# Reshaping an antibody Fv against a Eubacteriales N-acetyltransferase

The starting design was an antibody Fv modelled against an N-acetyltransferase from Eubacteriales. No binding was measured; every structure and effect described here is a computed prediction. Residues are numbered sequentially along each chain, without an antibody numbering scheme.

Target sequence: MEKIQVRPSVLADCQQFYQWEQTPEVTKFFSIPDGQTYEEVVRDFVLNDADLEKEQYTITDAEGQLLGRIYLNGISRKLDSLEVYRIYIGDPTLRGKGYGRQALQWVLDRAFKEDTFHRVYLDYYTGNEPARRLYESMGFQHEGCARGACKKMGQYHDVHVMAILREDYCGLQKKIGLENELI

Starting heavy and light chains: VH: EVQLVESGGGLVKPGGSLRLSCAASGFTLIDYGINWVRQAPGKGLEWVGRIGAKKSGFPTDYAAPVKGRFTISRDDSKNTLYLQMNSLKSEDTAVYYCTTYMYDSKSGTLRQYWGQGTLVTVSS VL: QSVLTQPPSVSGAPGQRVTISCTGSSSDTGGLAVVYWYQQLPGTAPKLIIYGNSDRASGVPDRFSASKSGPSASLAITGLQAEDEADYYCQSFDLSGNLQPVFGTGTKVTVL

Modelled complex:
Amino acid sequence: MEKIQVRPSVLADCQQFYQWEQTPEVTKFFSIPDGQTYEEVVRDFVLNDADLEKEQYTITDAEGQLLGRIYLNGISRKLDSLEVYRIYIGDPTLRGKGYGRQALQWVLDRAFKEDTFHRVYLDYYTGNEPARRLYESMGFQHEGCARGACKKMGQYHDVHVMAILREDYCGLQKKIGLENELI
Amino acid sequence: EVQLVESGGGLVKPGGSLRLSCAASGFTLIDYGINWVRQAPGKGLEWVGRIGAKKSGFPTDYAAPVKGRFTISRDDSKNTLYLQMNSLKSEDTAVYYCTTYMYDSKSGTLRQYWGQGTLVTVSS
Amino acid sequence: QSVLTQPPSVSGAPGQRVTISCTGSSSDTGGLAVVYWYQQLPGTAPKLIIYGNSDRASGVPDRFSASKSGPSASLAITGLQAEDEADYYCQSFDLSGNLQPVFGTGTKVTVL
């Protein structure tokens, strides 16, 4: 399995973000406005780049080909927390191959290993079972459900919140280390 | 309070060098992108160059008339940005400003800050 | 080599409406052009008044408004007041791969 790379997004990446975020395969489980124009994507990118509470990253392969997006929000040094606002692999034929796990692992390492954050949280809409299973497998714990908080295609859906704390992350690293030891 | 203060302007001969400073206070320099903009006497605004924030990897970019002659650098311990200007030409005569944008998406507010400017005169 | 062209000057009496145009030199500007507007009073640094094509900066009165349509943008000042006498600049991004900031040529507004 090929390793991903993650870099800060650049304005030129917005062409690919716009294309991905126009497709149901990306948008069905995220709060992405219908009918968003390319100009609006660029406008928002420029504003988000000037916002301390936001970080925008692009997932690439070793050759620099764009694979997906990581968009962090609610970055708070007062609370030592951040939200994974968008995380996706844009090409649906590449999903289920471990790239999403690598991307989420990168976020946890950025927050807990390379920085002093205490809490990483996210939400997902009812029906996004692949994302739920991934988050649970990486140590995220369910914290609540906002009943009927999302309206998609005329139907109401629940919004679930999950989080992982620094001690959960550190406990998983210690468990992995113990499992690698030889007796 | 957020402030930007330019300094280091003055009179210099063509072909000479000068280093401008942009001292930041009330915020951490590396958290925001910073632009240099100049204005020749009686003329309009002209973008000179920029450095991105730490979260963007500190990318630099320069306008064509100054590329290869001007270099942006920073001293994080002094919360200060520099514009090194080499091979100066009479066309570089201008007031030089540093400026930054700060956006708060919760309030939908964009704030922009400019320094007072520092005059560079390139004359024989 | 992008150029944003503005009229050199416009004038109006107090209470009137003035409009400042900003036009890109390329006919294919449907792409990355996001427009900002600045006011510069004599002897001072520029002040942002409009960002994101049409959003007013904090503290800017609603008699300032702006719009963008294709390669053209427009700033309107209604209820013109003496303190509006200033130079006004639009700013966008070059459509090249670098997306560098580009300022317009500037417009002097005179209040009669």

The Fv sat across a target helix running through E39, R43 and L47, and the loop that follows it, D51 to K54. The heavy chain held the loop and the end of the helix. Heavy D31 and Y32 lay against target L52, heavy K55 hydrogen-bonded to the target backbone, and heavy Y103, S105 and K106 met target A50, D51 and E53.

The light chain covered the earlier part of the helix, where light D55 and K68 formed salt bridges with target R43 and E39. Light L99 reached a neighboring helix at target L11. Each mutant below was built on, and compared with, the best design at that point, called the current lead.

## The target helix and its flanking loop

The first mutant carried light F93Y, which added a hydroxyl to a CDR3 ring that had no stable contact with the target. For this variant, predicted binding probably persisted unchanged. The tyrosine settled against target L11 and V46, but these contacts brought no evident benefit, and the starting design remained the current lead.

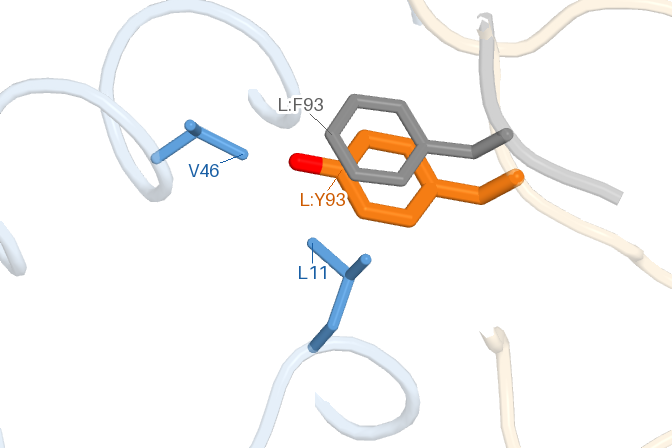
Light F93Y near target L11 and V46, with the old side chain in gray, the new one in orange and target residues in blue. Only one of the repeated predictions is pictured each time, with dashes for its possible hydrogen bonds; the text counts only contacts that most of the models share.

The next mutant combined heavy Y32V + S105D. Heavy Y32 had rested on target L52, and heavy S105 had hydrogen-bonded to target D51 through both backbone and side chain. Taken together, the swaps appeared to disfavor binding strongly in the prediction, and neither was kept.

The valine only grazed L52, and heavy D31 lost its hold on that leucine too. The aspartate kept the backbone bond and gained a salt bridge with target K54, but gave up the side-chain bond to D51. Either reduced cover for the leucine or an acid placed beside another acid could have been responsible.

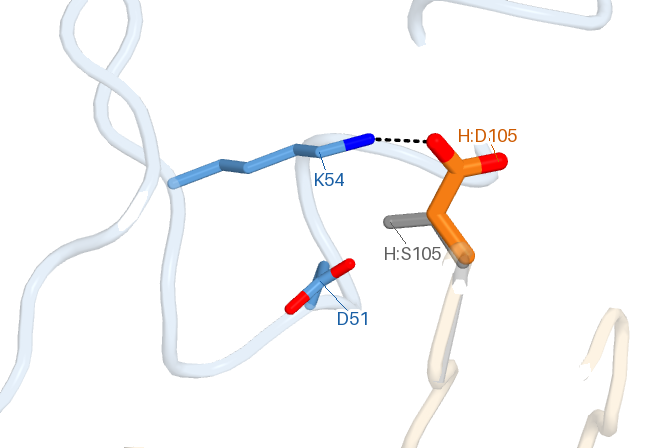
Heavy S105D with target D51 and K54.

In heavy G57A + light D55S, one swap replaced a glycine that brushed target P8, and the other replaced the salt-bridge partner of target R43. The pair seemed to leave predicted affinity intact. The alanine still only brushed P8, while the serine made no lasting contact. The salt bridge was thus apparently dispensable in this pairing, perhaps because water competes well for charged groups. The current lead stayed as it was.

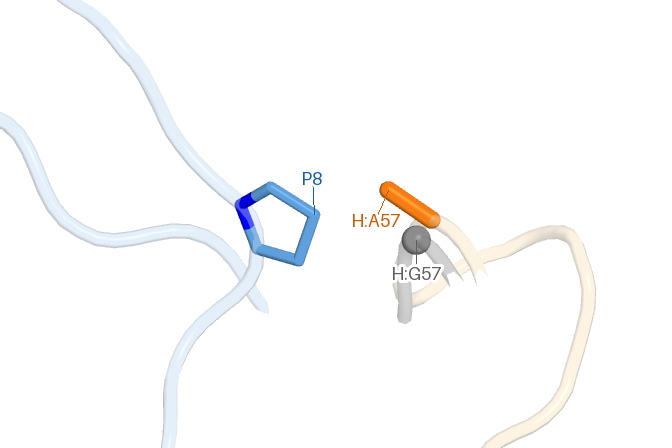
Heavy G57A with target P8.

## Light CDR1 beside E39 and V42

Light A33P changed an alanine that lay just within reach of target E39. When it was applied, the prediction was that contact with the target should strengthen, and this mutant became the current lead.

The proline packed against target V42. Its ring offers a compact nonpolar surface suited to a valine on the side of a helix. Proline also restricts the backbone, so it may have helped hold the loop in a shape that fitted.

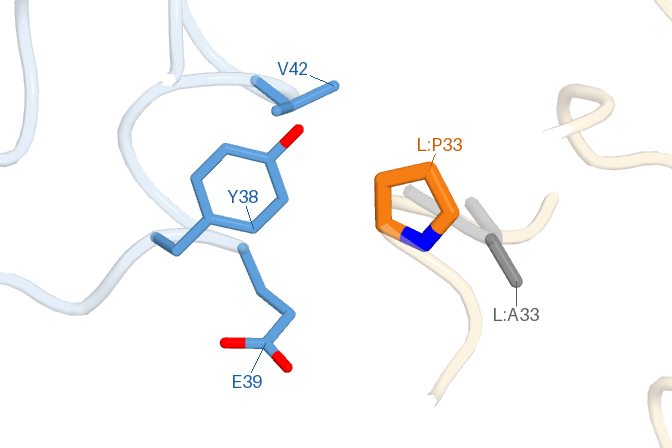
Light A33P with target Y38, E39 and V42.

Light G30R + F93Y was then built on the proline-bearing design. Light G30 had no consistent contact, whereas light F93 now leaned on target L11 and V46. For this variant, modelled binding probably stayed where it was. The tyrosine reproduced the contacts of the phenylalanine, and the arginine merely skimmed target E39 without forming a salt bridge. Neither swap was carried forward.

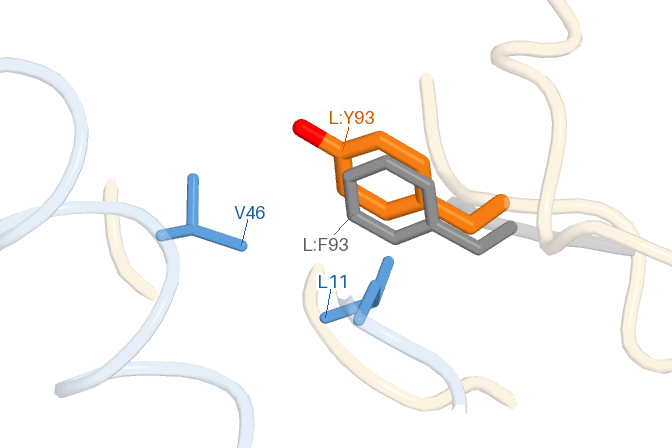
Light F93Y with target L11 and V46.

Light G30R was also tested singly, again replacing a glycine that stood clear of the target. Taken on its own, it appeared to be neutral for predicted binding and was set aside. This time the arginine brushed target Q15. Its shifting partners suggested a flexible side chain at the rim of the interface, with no particular place to settle.

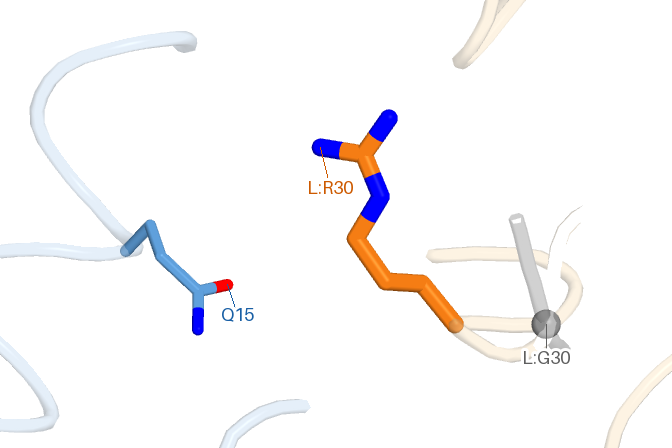
Light G30R with target Q15.

## The heavy-chain loops and light position 93

Heavy I30S put a small polar residue in place of a CDR1 isoleucine that did not engage the target. It seemed to leave the computed affinity intact, and the current lead was retained. The serine made no contact either. Elsewhere, heavy S56 lost its hydrogen bond to target D49, an indication that this bond contributed little.

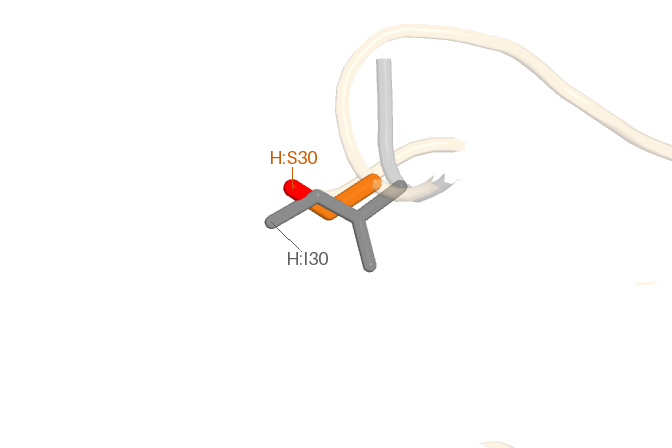
Heavy I30S, with no target residue close enough to be drawn.

Light F93Y was next applied alone to the current lead, where the phenylalanine touched target L11 and V46. Contact with the target was expected to persist unchanged. The tyrosine met the same residues, suggesting that the shared ring did the packing and the hydroxyl was simply tolerated. The current lead kept its phenylalanine.

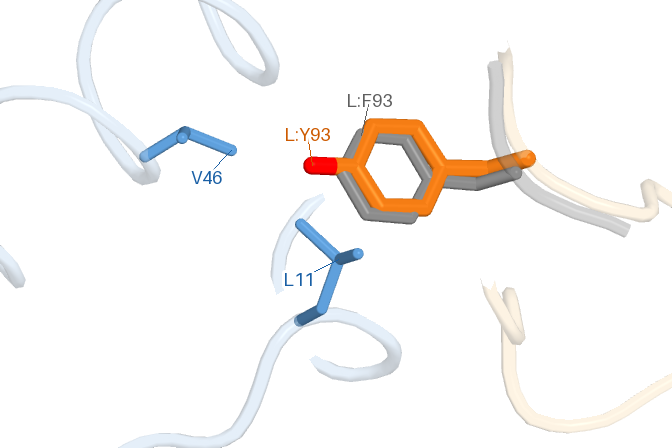
Light F93Y beside target L11 and V46.

Heavy Y32A removed the ring that lay against target L52. For this variant, predicted binding probably deteriorated sharply, and the swap was dropped. The alanine no longer held the target, and its neighbors suffered as well: heavy D31 left L52, while heavy K55 lost its packing and heavy S56 its hydrogen bond at target D49.

Together with the earlier valine mutant, this pointed to a need for a large side chain at heavy position 32. A broad ring can shield a leucine on a target loop from water, and it may also brace the binder residues around it.

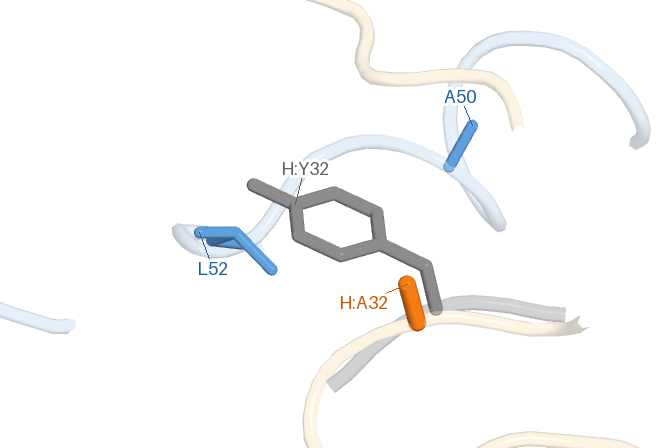
Heavy Y32A with target A50 and L52.

Heavy Y103L replaced a CDR3 tyrosine that packed against target L47, A50 and D51 and shared a backbone hydrogen bond with A50. By itself, the swap appeared to disfavor modelled binding heavily, so it was not kept.

The leucine preserved the backbone bond and touched D51, but no longer packed against L47 or A50. Further along the loop, heavy S105 lost its bonds to D51 and heavy K106 its salt bridge with target E53. A branched, wholly nonpolar side chain may have fitted this partly polar spot poorly and displaced the residues that followed it.

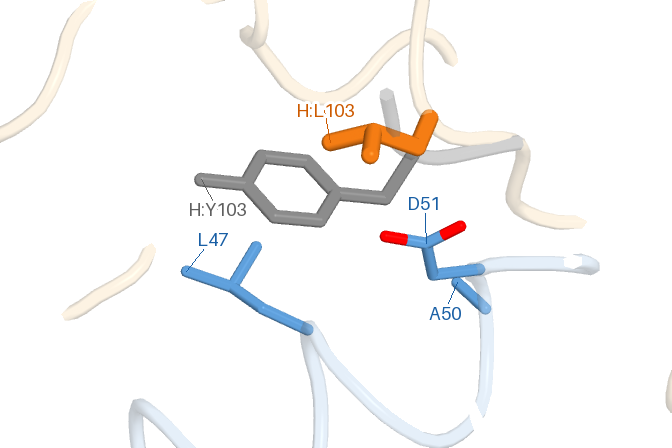
Heavy Y103L with target L47, A50 and D51.

Heavy S56D + light F93Y altered the serine that hydrogen-bonded to target D49 and the ring lying on target L11 and V46. The combination seemed to leave predicted affinity about the same and was not adopted. The tyrosine kept the ring contacts, while the aspartate sat near the like-charged D49, and light G52 lost a backbone hydrogen bond to target R43. The contacts did not explain why this cost so little, though water may have screened the neighboring charges.

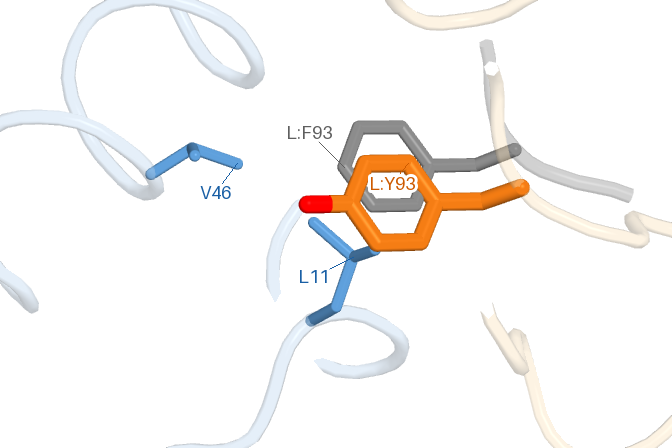
Light F93Y, shown with target L11 and V46.

Heavy M102L changed a methionine that made only glancing contact with target A50. With it applied, the prediction was that contact with the target should weaken, and the methionine was retained. The leucine grazed A50 in much the same way, but light V34 came away from target V42. The local contacts offered no explanation; possibly the flexible methionine helped seat the two antibody chains against each other.

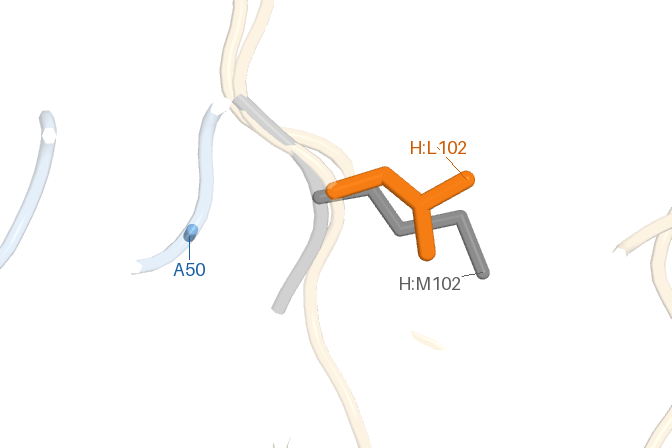
Heavy M102L with target A50.

## The CDR3 loops, from L11 to D51

Light L99V shortened a side chain that rested on target L11 and A12. For this variant, computed binding probably deteriorated, and the current lead stood. The valine still touched both residues, but heavy K55 lost its packing and heavy S56 its hydrogen bond at target D49. A shorter residue, branched close to the backbone, may have reached its partners only by shifting the Fv.

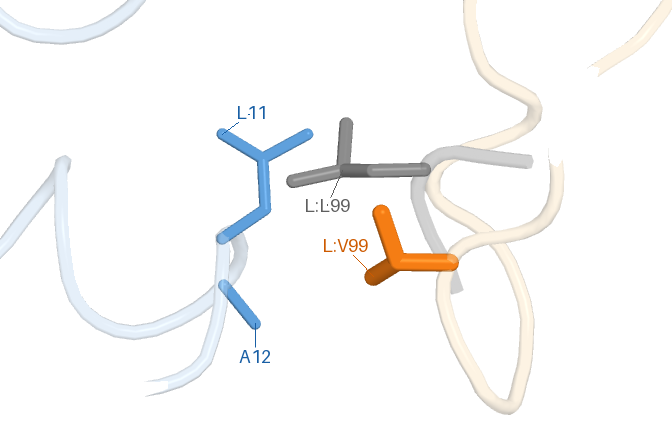
Light L99V with target L11 and A12.

Light L99R replaced the same leucine, on target L11 and A12, with a long, charged residue. Taken on its own, it appeared to be binding-neutral in the prediction and was not carried forward. The arginine packed against both residues, although the bond from heavy S56 to target D49 was again lost. Its hydrocarbon stem could plausibly stand in for leucine, suggesting that reach mattered more here than being entirely nonpolar.

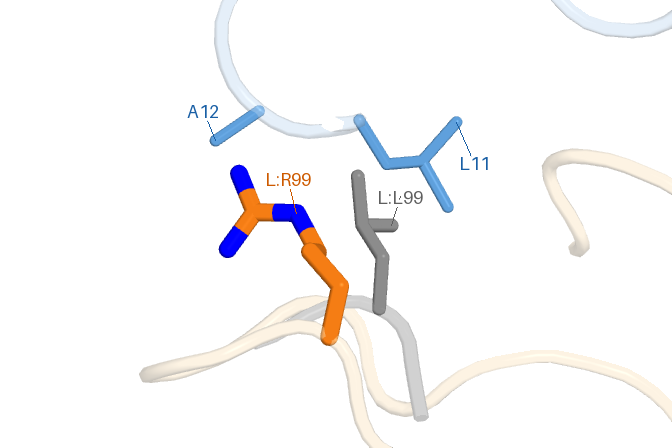
Light L99R with target L11 and A12.

Light F93Y + P101M joined a swap of the ring on target L11 and V46 with a swap of a proline that had no steady target contact. The pair seemed to enhance predicted affinity and became the current lead.

The methionine did not engage the target, but the surrounding contacts were rearranged. Light Y93 kept V46 and left L11, light Y36 gained V46, and light L99 moved from L11 to target D49. Light P33 also released target V42. Since F93Y alone had been neutral on the same background, P101M probably mattered, either by itself or in concert with the tyrosine. Removing the proline may have freed the loop to gather around V46.

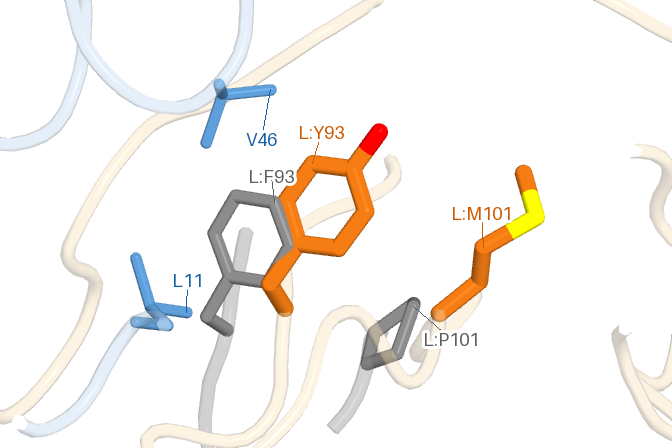
Light F93Y + P101M with target L11 and V46.

Heavy Y103N + light G97S changed the tyrosine on target L47, A50 and D51, along with a glycine that skimmed target L11 and A12. With both applied, contact with the target was predicted to persist unchanged, so the current lead was kept.

The asparagine maintained the tyrosine's packing and its backbone bond to A50, and added a hydrogen bond to D51. The serine remained at the margin. Elsewhere, heavy R50 formed a salt bridge with target D49 and light P33 returned to target V42. An aromatic ring was therefore not essential at heavy position 103 in this setting. A flat group with polar character, which tyrosine and asparagine have and leucine lacks, may be what suited it, although the asparagine was never tested alone.

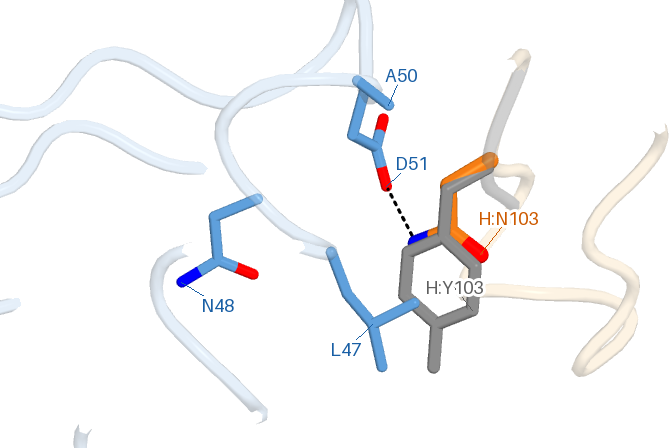
Heavy Y103N with target L47, N48, A50 and D51.

## What this target wants from a binder

The best design overall carried light A33P + F93Y + P101M, with the heavy chain unaltered. It was predicted to bind far better than the starting design, and its modelled interface was a confident one.

Final heavy and light chains: VH: EVQLVESGGGLVKPGGSLRLSCAASGFTLIDYGINWVRQAPGKGLEWVGRIGAKKSGFPTDYAAPVKGRFTISRDDSKNTLYLQMNSLKSEDTAVYYCTTYMYDSKSGTLRQYWGQGTLVTVSS VL: QSVLTQPPSVSGAPGQRVTISCTGSSSDTGGLPVVYWYQQLPGTAPKLIIYGNSDRASGVPDRFSASKSGPSASLAITGLQAEDEADYYCQSYDLSGNLQMVFGTGTKVTVL

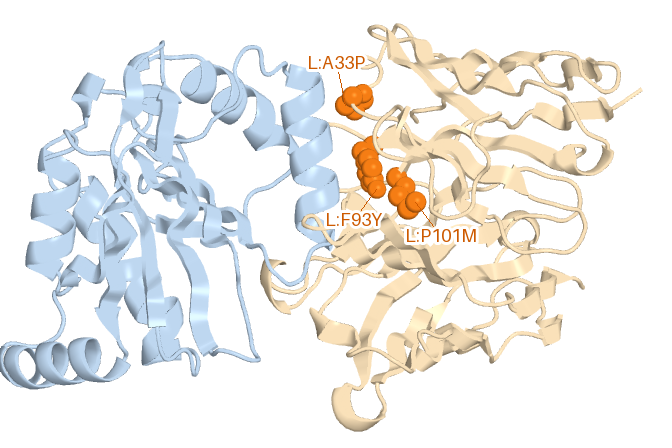
The whole final complex, with the target in pale blue, the binder in pale orange and the side chains that differ from the start as orange spheres.

At the target loop, the predictions favor a large ring at heavy position 32 to cover L52, and a flat, partly polar side chain at heavy position 103 against L47, A50 and D51. Heavy K55 on the target backbone, heavy S105 on D51 and heavy K106 on E53 completed this grip, though none was swapped alone.

Along the helix, they favor nonpolar cover for target V42 and V46, supplied in the final design by light V34, Y36, Y93 and L99. They also favor proline at light position 33, methionine at light position 101 alongside Y93, and a side chain with at least leucine's reach at light position 99. Swaps at the rim, including position 30 of either chain, offered no predicted gain.

The changes to avoid, according to the predictions, are a small residue at heavy position 32, leucine at heavy position 102 or 103, and valine at light position 99.